# Designing a nanobody against a Stappia DUF6916 protein

The target is a DUF6916 domain-containing protein from Stappia: MNDWPALEILTMEDFETRRHRKLHLAAGGETMPLEITEITKMGQSQRNGGAFSVVFRGPSEPVVDQGVHCLEFEGMKPLEIFLVPVGEDDGGRLYEAVFG

The starting nanobody, numbered sequentially along its chain rather than by an antibody scheme: QVQLQESGGGLVQAGGSLRLSCAASGTISNEIFVGWYRQAPGKERELVAGIASSGRTYYADSVKGRFTISRDNAKNTVYLQMNSLKPEDTAVYYCAVFLYSPGSGATVLAYWGQGTQVTVSS

Here is the predicted structure of the unmutated complex.
């Protein structure tokens, strides 16, 4: 299992290079499939490469509350990140992680 | 430090409208998310609406189509427009800001306001 860089040094490329991997959210004893739908540069910050966000799509139900959640990318150790629900599209519920 | 001040609560008849404001002191940097939460007597606090630093919004199903969250960055203020109010919307409404702390861990910090009462009479 490969480790993630520390949260403060993650970049868009860390997510872009793993966009194709199977991904699940581990929440409340359930696993929910997720997919990355957007990776967006957000401008200046002290983070190398700048601030960015990642949008994930999951099932329409259940809706996960905002908070720190455990993401499991295939072949990677779990990643704990703060997710917020940010809407819904034709494919399901949308969640965003912001790295400022 | 971030301090939040809610305003705009009060008593309103069913079908009416209220606009809540959440004004933040100082400049908020490294912001992740601002949310409006509510807690009715005997119930757990729930997220009602939120806006991420990206500008994306969230609404609980119970308020979708009736409530609108917006922000004015020049005033460091987030608003909750509440239309078509129902007695079940009666609660204390809280504003919360989540941000990354400065430092080595990217720790998430939460700041909460004191709350503003909304009472919807039939």
């Amino acid at each position: 299992m490969n480790d993630w860089p520390a949260l403060e040094i993650l970049t868009m490329e860390d997510f872009e290079t793993r966009r194709h991997r199977k991904l699940h959210l581990a929440a409340g004893g359930e696993t929910m499939p997720l997919e990355i739908t957007e990776i967006t540069k957000m401008g200046q910050s002290q983070r190398n490469g700048g601030a960015f966000s990642v949008v994930f799509r999951g099932p329409s139900e259940p809706v996960v509350d905002q908070g720190v959640h455990c993401l499991e990318f295939e072949g990677m150790k779990p990643l704990e990140i703060f997710l917020v629900p940010v809407g819904e599209d034709d494919g399901g519920r949308l969640y965003e992680a912001v790295f400022g | 430090q971030v301090q939040l001040q809610e305003s705009g609560g009060g008593l309103v008849q069913a079908g009416g409208s209220l606009r809540l404001s959440c004004a933040a002191s100082g400049t908020i940097s490294n912001e992740i998310f601002v949310g409006w939460y509510r807690q009715a007597p005997g119930k757990e606090r729930e997220l009602v609406a939120g806006i991420a630093s990206s500008g994306r919004t969230y609404y609980a199903d119970s308020v979708k189509g009736r409530f609108t969250i917006s922000r004015d960055n020049a005033k460091n203020t987030v608003y909750l427009q509440m239309n078509s109010l129902k007695p079940e919307d009666t609660a204390v409404y809280y504003c919360a800001v989540f941000l990354y702390s400065p430092g080595s861990g990217a720790t998430v910090l939460a700041y909460w306001g004191q709350g503003t009462q909304v009472t919807v009479s039939s």

All structures and outcomes here are computed rather than measured, with each effect judged by comparing one predicted interface with another.

1. What does S104H do in the nanobody's CDR3 loop? Result: it is predicted to diminish binding. The original serine only grazes the target's E8, while the larger histidine rests against the target's A6. A ring offers more surface than a small hydroxyl group, but the added contact brings no benefit, and the contacts alone do not explain the decline. The starting sequence remains the working design.

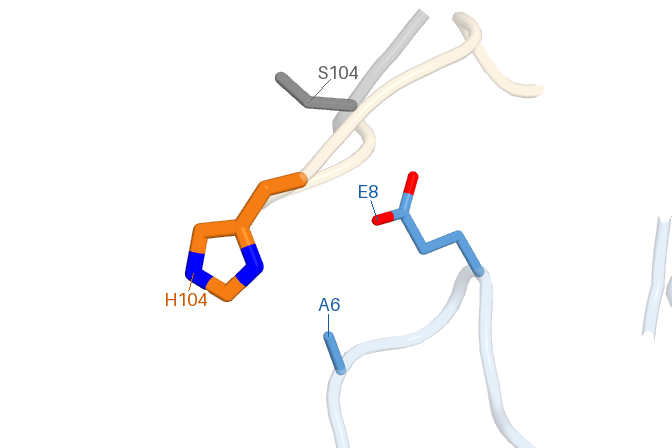
S104H beside target residues A6 and E8, with the old side chain in gray, the new one in orange and the target's residues in blue. Each close-up shows one of several predicted models, with close polar atoms joined by dashes; the description keeps to bonds found in a majority of the models.

2. How does Y58W, which enlarges an aromatic side chain in CDR2, compare? Result: predicted affinity is essentially unchanged. Tyrosine lies against the target's P85, and tryptophan keeps that contact while also reaching V86 next door. Aromatic faces often pair well with proline rings, so either residue probably supplies what this spot needs. The working design keeps Y58.

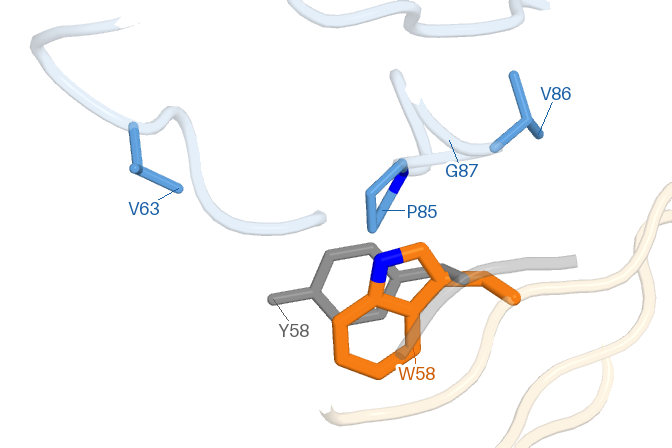
Y58W with the target's V63, P85, V86 and G87.

3. What happens when F33H in CDR1 is combined with F98I and V108F in CDR3? Result: the candidate is a poorer predicted binder. All three original side chains touch the target's F82, and the nanobody's F33 also meets the target's V84. The candidate cannot be placed reliably on the target, so its new contacts are unknown. Adding a polar histidine and redistributing bulk may upset this hydrophobic cluster, though no single mutation can be blamed. None is kept.

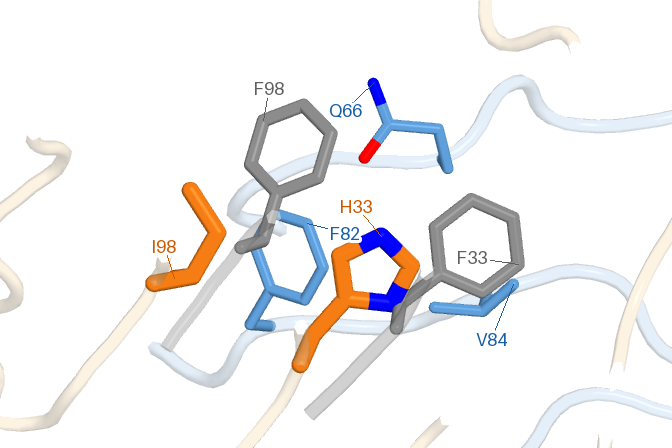
F33H and F98I near the target's Q66, F82 and V84.

4. Does T107I in CDR3 make a difference? Result: it is expected to enhance affinity. Neither threonine nor isoleucine holds a consistent contact with the target, and the changes appear elsewhere. The nanobody's L47 and Y58 gain contacts with the target's P85 and V86, respectively. Less favorably, its R56 stops leaning on the target's E96, and its D61 comes near the target's E88, another negative charge. The benefit seems indirect, perhaps arising from a change in how the loop sits. T107I enters the working design.

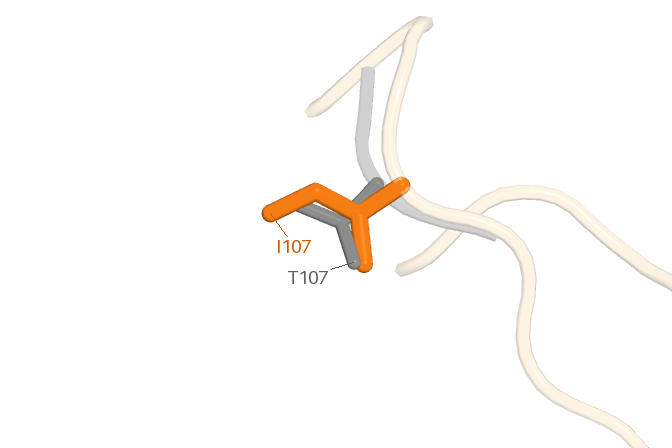
T107I, with no target residue close enough to be drawn.

5. What comes of pairing I32Y in CDR1 with R56H and T57F in CDR2? Result: predicted affinity is much lower. In the working design, I32 sits against the target's F82, R56 forms a salt bridge with the target's E38 and touches its V86, and T57 just brushes the target's V86 and G87. No dependable arrangement emerges for the candidate. Histidine is shorter than arginine and mostly uncharged, so a lost salt bridge is plausible, but the two new aromatic residues at 32 and 57 could also crowd the interface. The working design stays as it is.

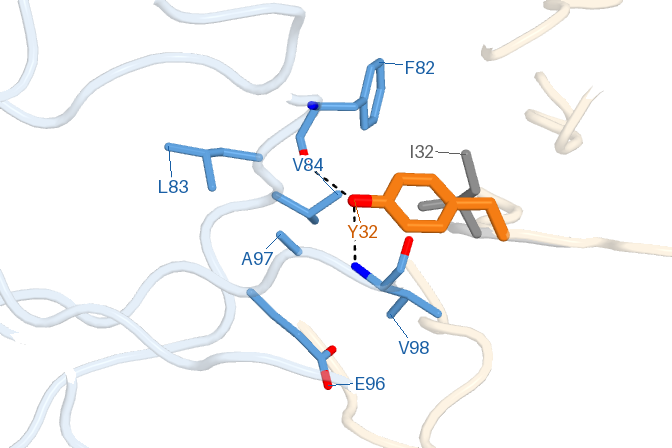
I32Y with nearby target residues, including F82, V84, E96 and V98.

6. What is the effect of adding a hydroxyl group in CDR3 with A106S? Result: the mutation is expected to reduce affinity. Alanine nestles against L7 and E8 in a helix of the target, whereas serine retains only a glancing contact with L7. In this arrangement, a plain methyl group may fit the helix surface better than a polar group that prefers to stay hydrated. The working design holds on to alanine.

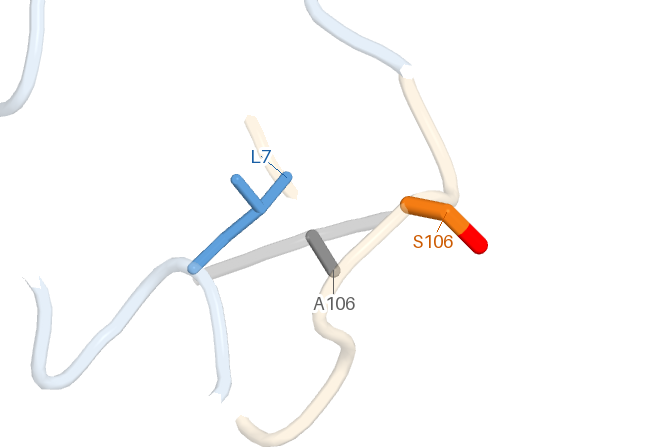
A106S next to the target's L7, with the old nanobody laid onto the new pose.

7. How does a candidate with I32L, A52W and F98N, one mutation in each CDR, fare? Result: it is a far poorer predicted binder. Beforehand, the nanobody's I32 and F98 both meet the target's F82, with F98 also touching its Q66, while A52 hardly reaches the target's V84, V86 and E96. The new complex is too uncertain to read. Tryptophan may be too large for position 52, or polar asparagine a poor partner for the target's F82, but these effects cannot be separated from each other or from I32L. All three are dropped.

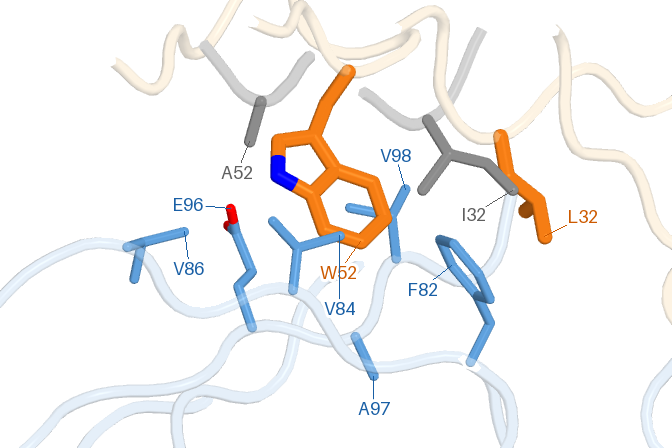
A52W and I32L among target residues including F82, V84, V86 and E96.

8. What about F33R, Y58L and F98M together? Result: they are predicted to diminish binding sharply. The set removes three aromatic rings from the nanobody: F33 on the target's V84, Y58 on its P85 and V86, and F98 on its Q66 and F82. Where the candidate would sit is unclear. A reasonable inference is that this largely nonpolar surface is poorly served by trading flat rings for a charge and two aliphatic chains. The working design is unchanged.

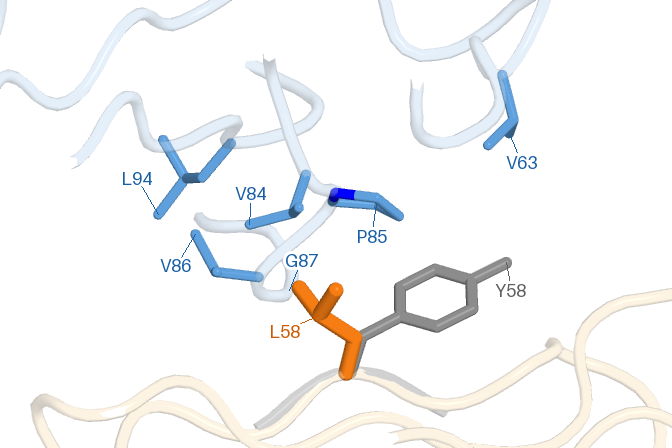
Y58L laid onto the earlier design's pose, near target residues including V84, P85 and V86.

9. What does A52L do by itself in CDR2? Result: it is predicted to boost binding. Where alanine only skims the surface, leucine presses against the target's V84, E96 and V98, probably filling spare room beside the two valines with a well-matched hydrophobic group. The nanobody also shifts on the target. Its F33 gains contacts with the target's Q66 and F82, and its L47 moves from the target's P85 to Q66, while its Y37 and Y58 give up packing against Q66 and V86, respectively. The gain may reflect both the local fit and this repositioning. A52L joins T107I in the working design.

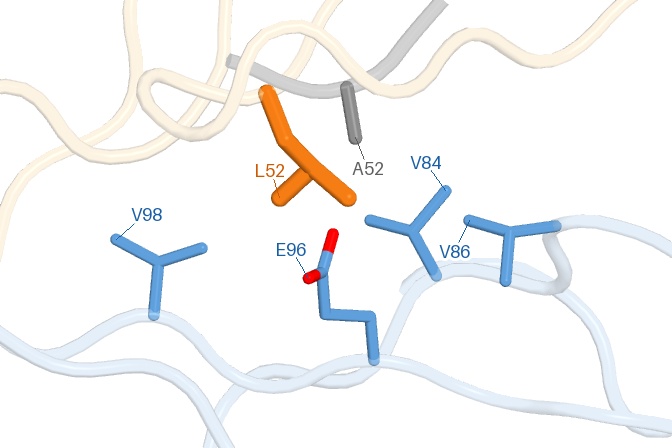
A52L with the target's V84, V86, E96 and V98.

10. How do F33I, Y58W and S104L behave as a set? Result: they are expected to reduce affinity greatly. The nanobody's F33 now spans the target's Q66, F82 and V84, its Y58 covers the target's P85, and its S104 has no stable partner. The candidate finds no trustworthy placement. Because Y58W is neutral alone in candidate 2, suspicion falls on losing the well-connected F33 ring, although the background has since changed and S104L may contribute. The set is discarded.

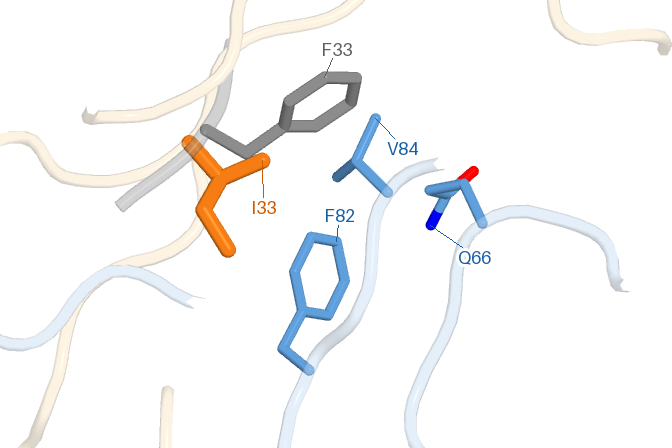
F33I laid onto the earlier design's pose, beside the target's Q66, F82 and V84.

11. What happens when A106K puts a positive charge in CDR3? Result: predicted affinity is lower. Alanine at this point rests on the target's E80. Lysine touches the same glutamate without forming a salt bridge, and the nanobody's F33 loses its contact with the target's Q66. Opposite charges need suitable geometry to repay the cost of shedding water and restraining a long side chain, and that geometry may be missing here. The mutation is left out.

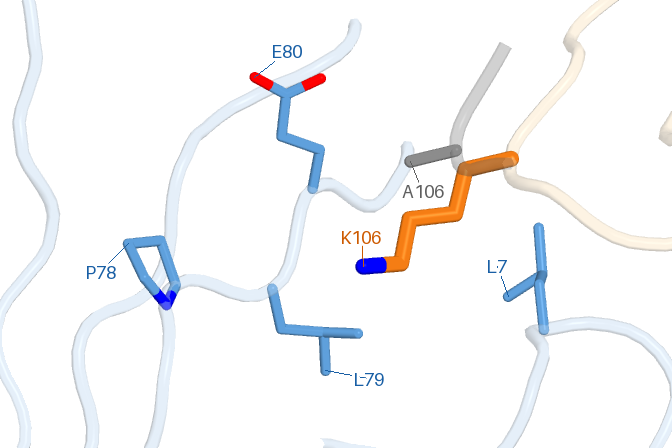
A106K with the target's L7, P78, L79 and E80.

12. How does Y58L perform on its own? Result: the candidate is a much poorer predicted binder. Leucine contacts the target's V84 in place of P85. The nanobody's R56 also loses its salt bridge to the target's E38 and its packing against E96, and its F33 parts from the target's Q66. A new contact between the nanobody's Y100 and the target's F99 does not compensate. Since tryptophan is tolerated at 58 and leucine is not, an aromatic face against the proline seems to help hold the wider interface in place. Y58 stays.

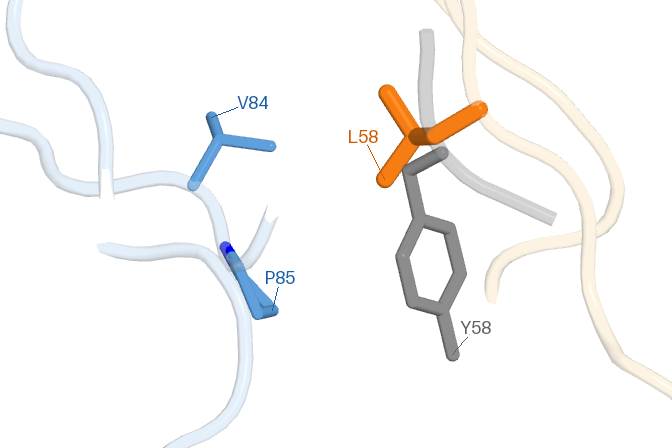
Y58L beside the target's V84 and P85.

13. What follows from S54R in CDR2? Result: it is predicted to diminish binding substantially. Serine tucks against the target's M42 and makes a hydrogen bond to its E96. Arginine could in principle pair with that glutamate, but the prediction yields no reliable complex. The likeliest reading is that the site suits a short hydrogen-bonding group and cannot accommodate a long, charged one. The working design retains S54.

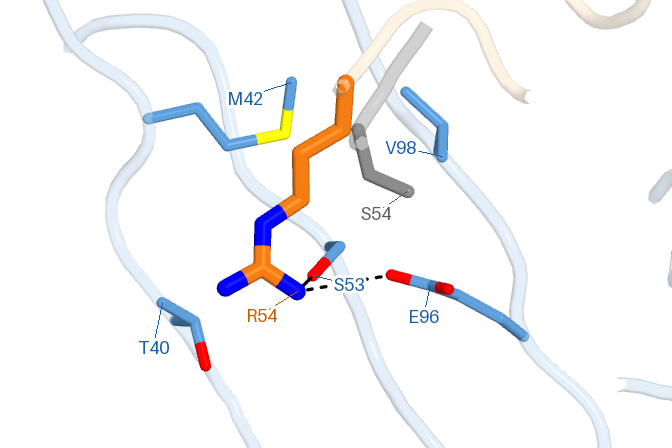
S54R with the target's T40, M42, S53, E96 and V98.

14. What if CDR2 takes L52K, S54K and R56Y at once? Result: predicted affinity is far lower. In the working design, L52 contacts the target's V84, E96 and V98, S54 hydrogen-bonds to E96, and R56 forms salt bridges with the target's E38 and E96. The replacements have no contacts that can be trusted. The loop gains net positive charge near two glutamates, yet gives up a hydrophobic group, a small polar group and a well-placed arginine, which suggests that placement matters more than overall charge. None of these mutations is carried forward.

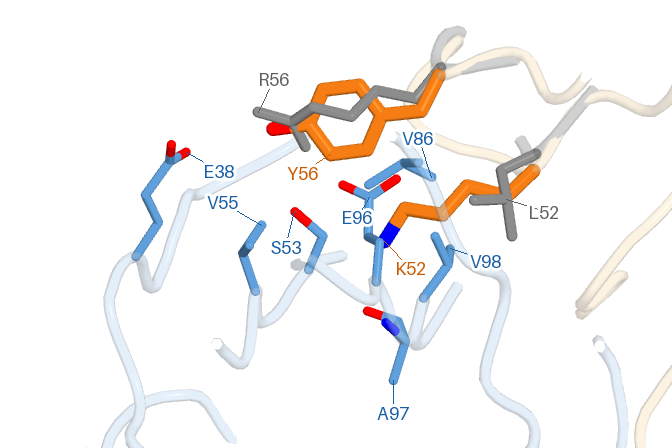
R56Y and L52K laid onto the earlier design's pose, near target residues including E38, V86, E96 and V98.

15. What does E31I in CDR1 do alongside F98W and A106S in CDR3? Result: the combination is expected to enhance affinity. Position 31 has no lasting target contact before or after. Tryptophan at 98 keeps phenylalanine's contact with the target's F82, while position 106 trades packing on the target's E80 for a light touch on its L7. The nanobody's Y100 also stops packing against F82. These contacts do not readily explain the gain. A broader ring at 98 could help, as could removing a negative charge from a binder facing an acidic target, but neither is isolated, and A106S alone is unfavorable in the earlier setting of candidate 6. All three pass into the working design.

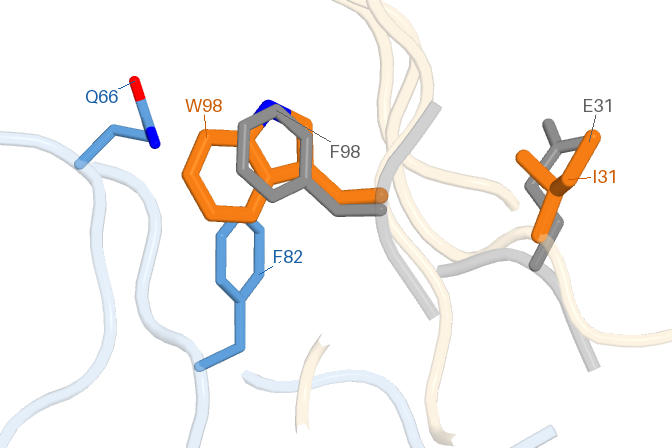
F98W and E31I, shown with the target's Q66 and F82.

16. How does the design respond to F33I, R56I and Y58V? Result: this is a far poorer predicted binder. The nanobody's F33 ordinarily touches the target's Q66, F82 and V84, its R56 bridges to the target's E38 and E96, and its Y58 lies on the target's P85. With branched aliphatic residues at all three sites, the binding arrangement is unresolved. Hydrophobicity alone apparently cannot stand in for two rings and a charge, though each mutation's share is unknown. The working design takes none of them.

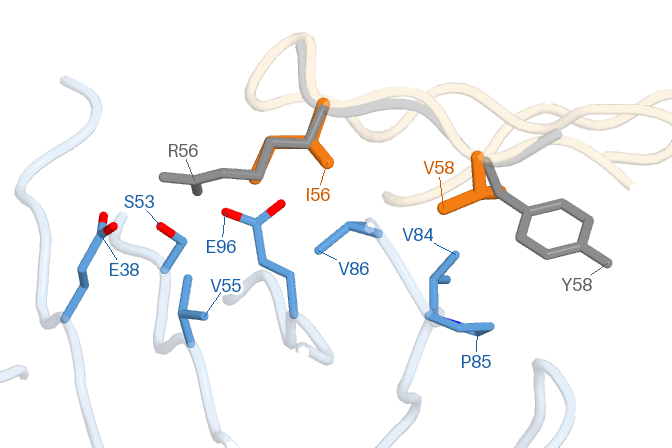
R56I and Y58V laid onto the earlier design's pose, near target residues including E38, P85, V86 and E96.

The best design overall is candidate 15, which carries E31I, A52L, F98W, A106S and T107I. It is a far better predicted binder than the starting nanobody, and its interface is modelled with confidence.

Its sequence is: QVQLQESGGGLVQAGGSLRLSCAASGTISNIIFVGWYRQAPGKERELVAGILSSGRTYYADSVKGRFTISRDNAKNTVYLQMNSLKPEDTAVYYCAVWLYSPGSGSIVLAYWGQGTQVTVSS

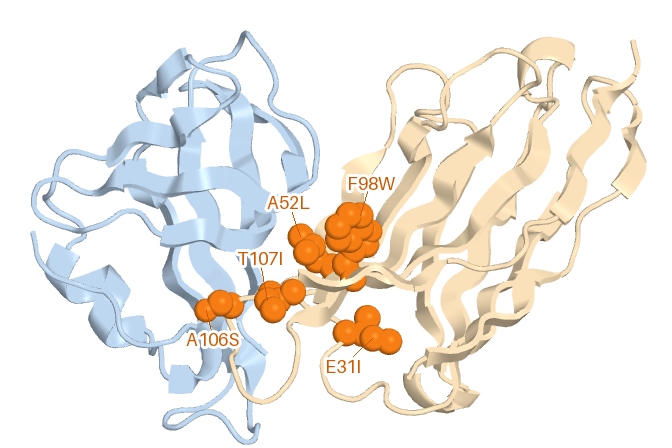
The whole final complex, with the target in pale blue, the nanobody in pale orange and the side chains that differ from the start as orange spheres.

So what does this target want from a binder? The predictions favor hydrophobic and aromatic cover for the target's strand residues F82, V84, P85 and V86. The nanobody's I32, F33, W98 and V108 gather around F82, with F33 also reaching V84. Position 58 appears to need an aromatic ring against the target's P85, and tyrosine and tryptophan serve about equally. At position 52, a medium-sized hydrophobic leucine is favored over alanine for reaching the target's V84 and V98.

Around that core, the predictions favor well-placed polar groups: a small serine at 54 to hydrogen-bond with the target's E96, and an arginine at 56 to pair with its E38 and E96. The final model adds hydrogen bonds from the nanobody's Y37 to the target's Q66, from its Y100 to the backbone of the target's F82, and from its G105 backbone to the target's E8, although no candidate varies those three positions. Isoleucine is favored over threonine at 107 even without a steady contact of its own.

The predictions weigh most clearly against leucine at 58 and arginine at 54, and less heavily against histidine at 104 and lysine at 106. Every candidate that replaces I32, F33 or R56 also has lower predicted affinity, though always in the company of other mutations. Adding positive charge near the target's glutamates is not enough here: the favored designs keep their aromatic rings and existing salt bridges, and add hydrophobic bulk where there seems to be room for it.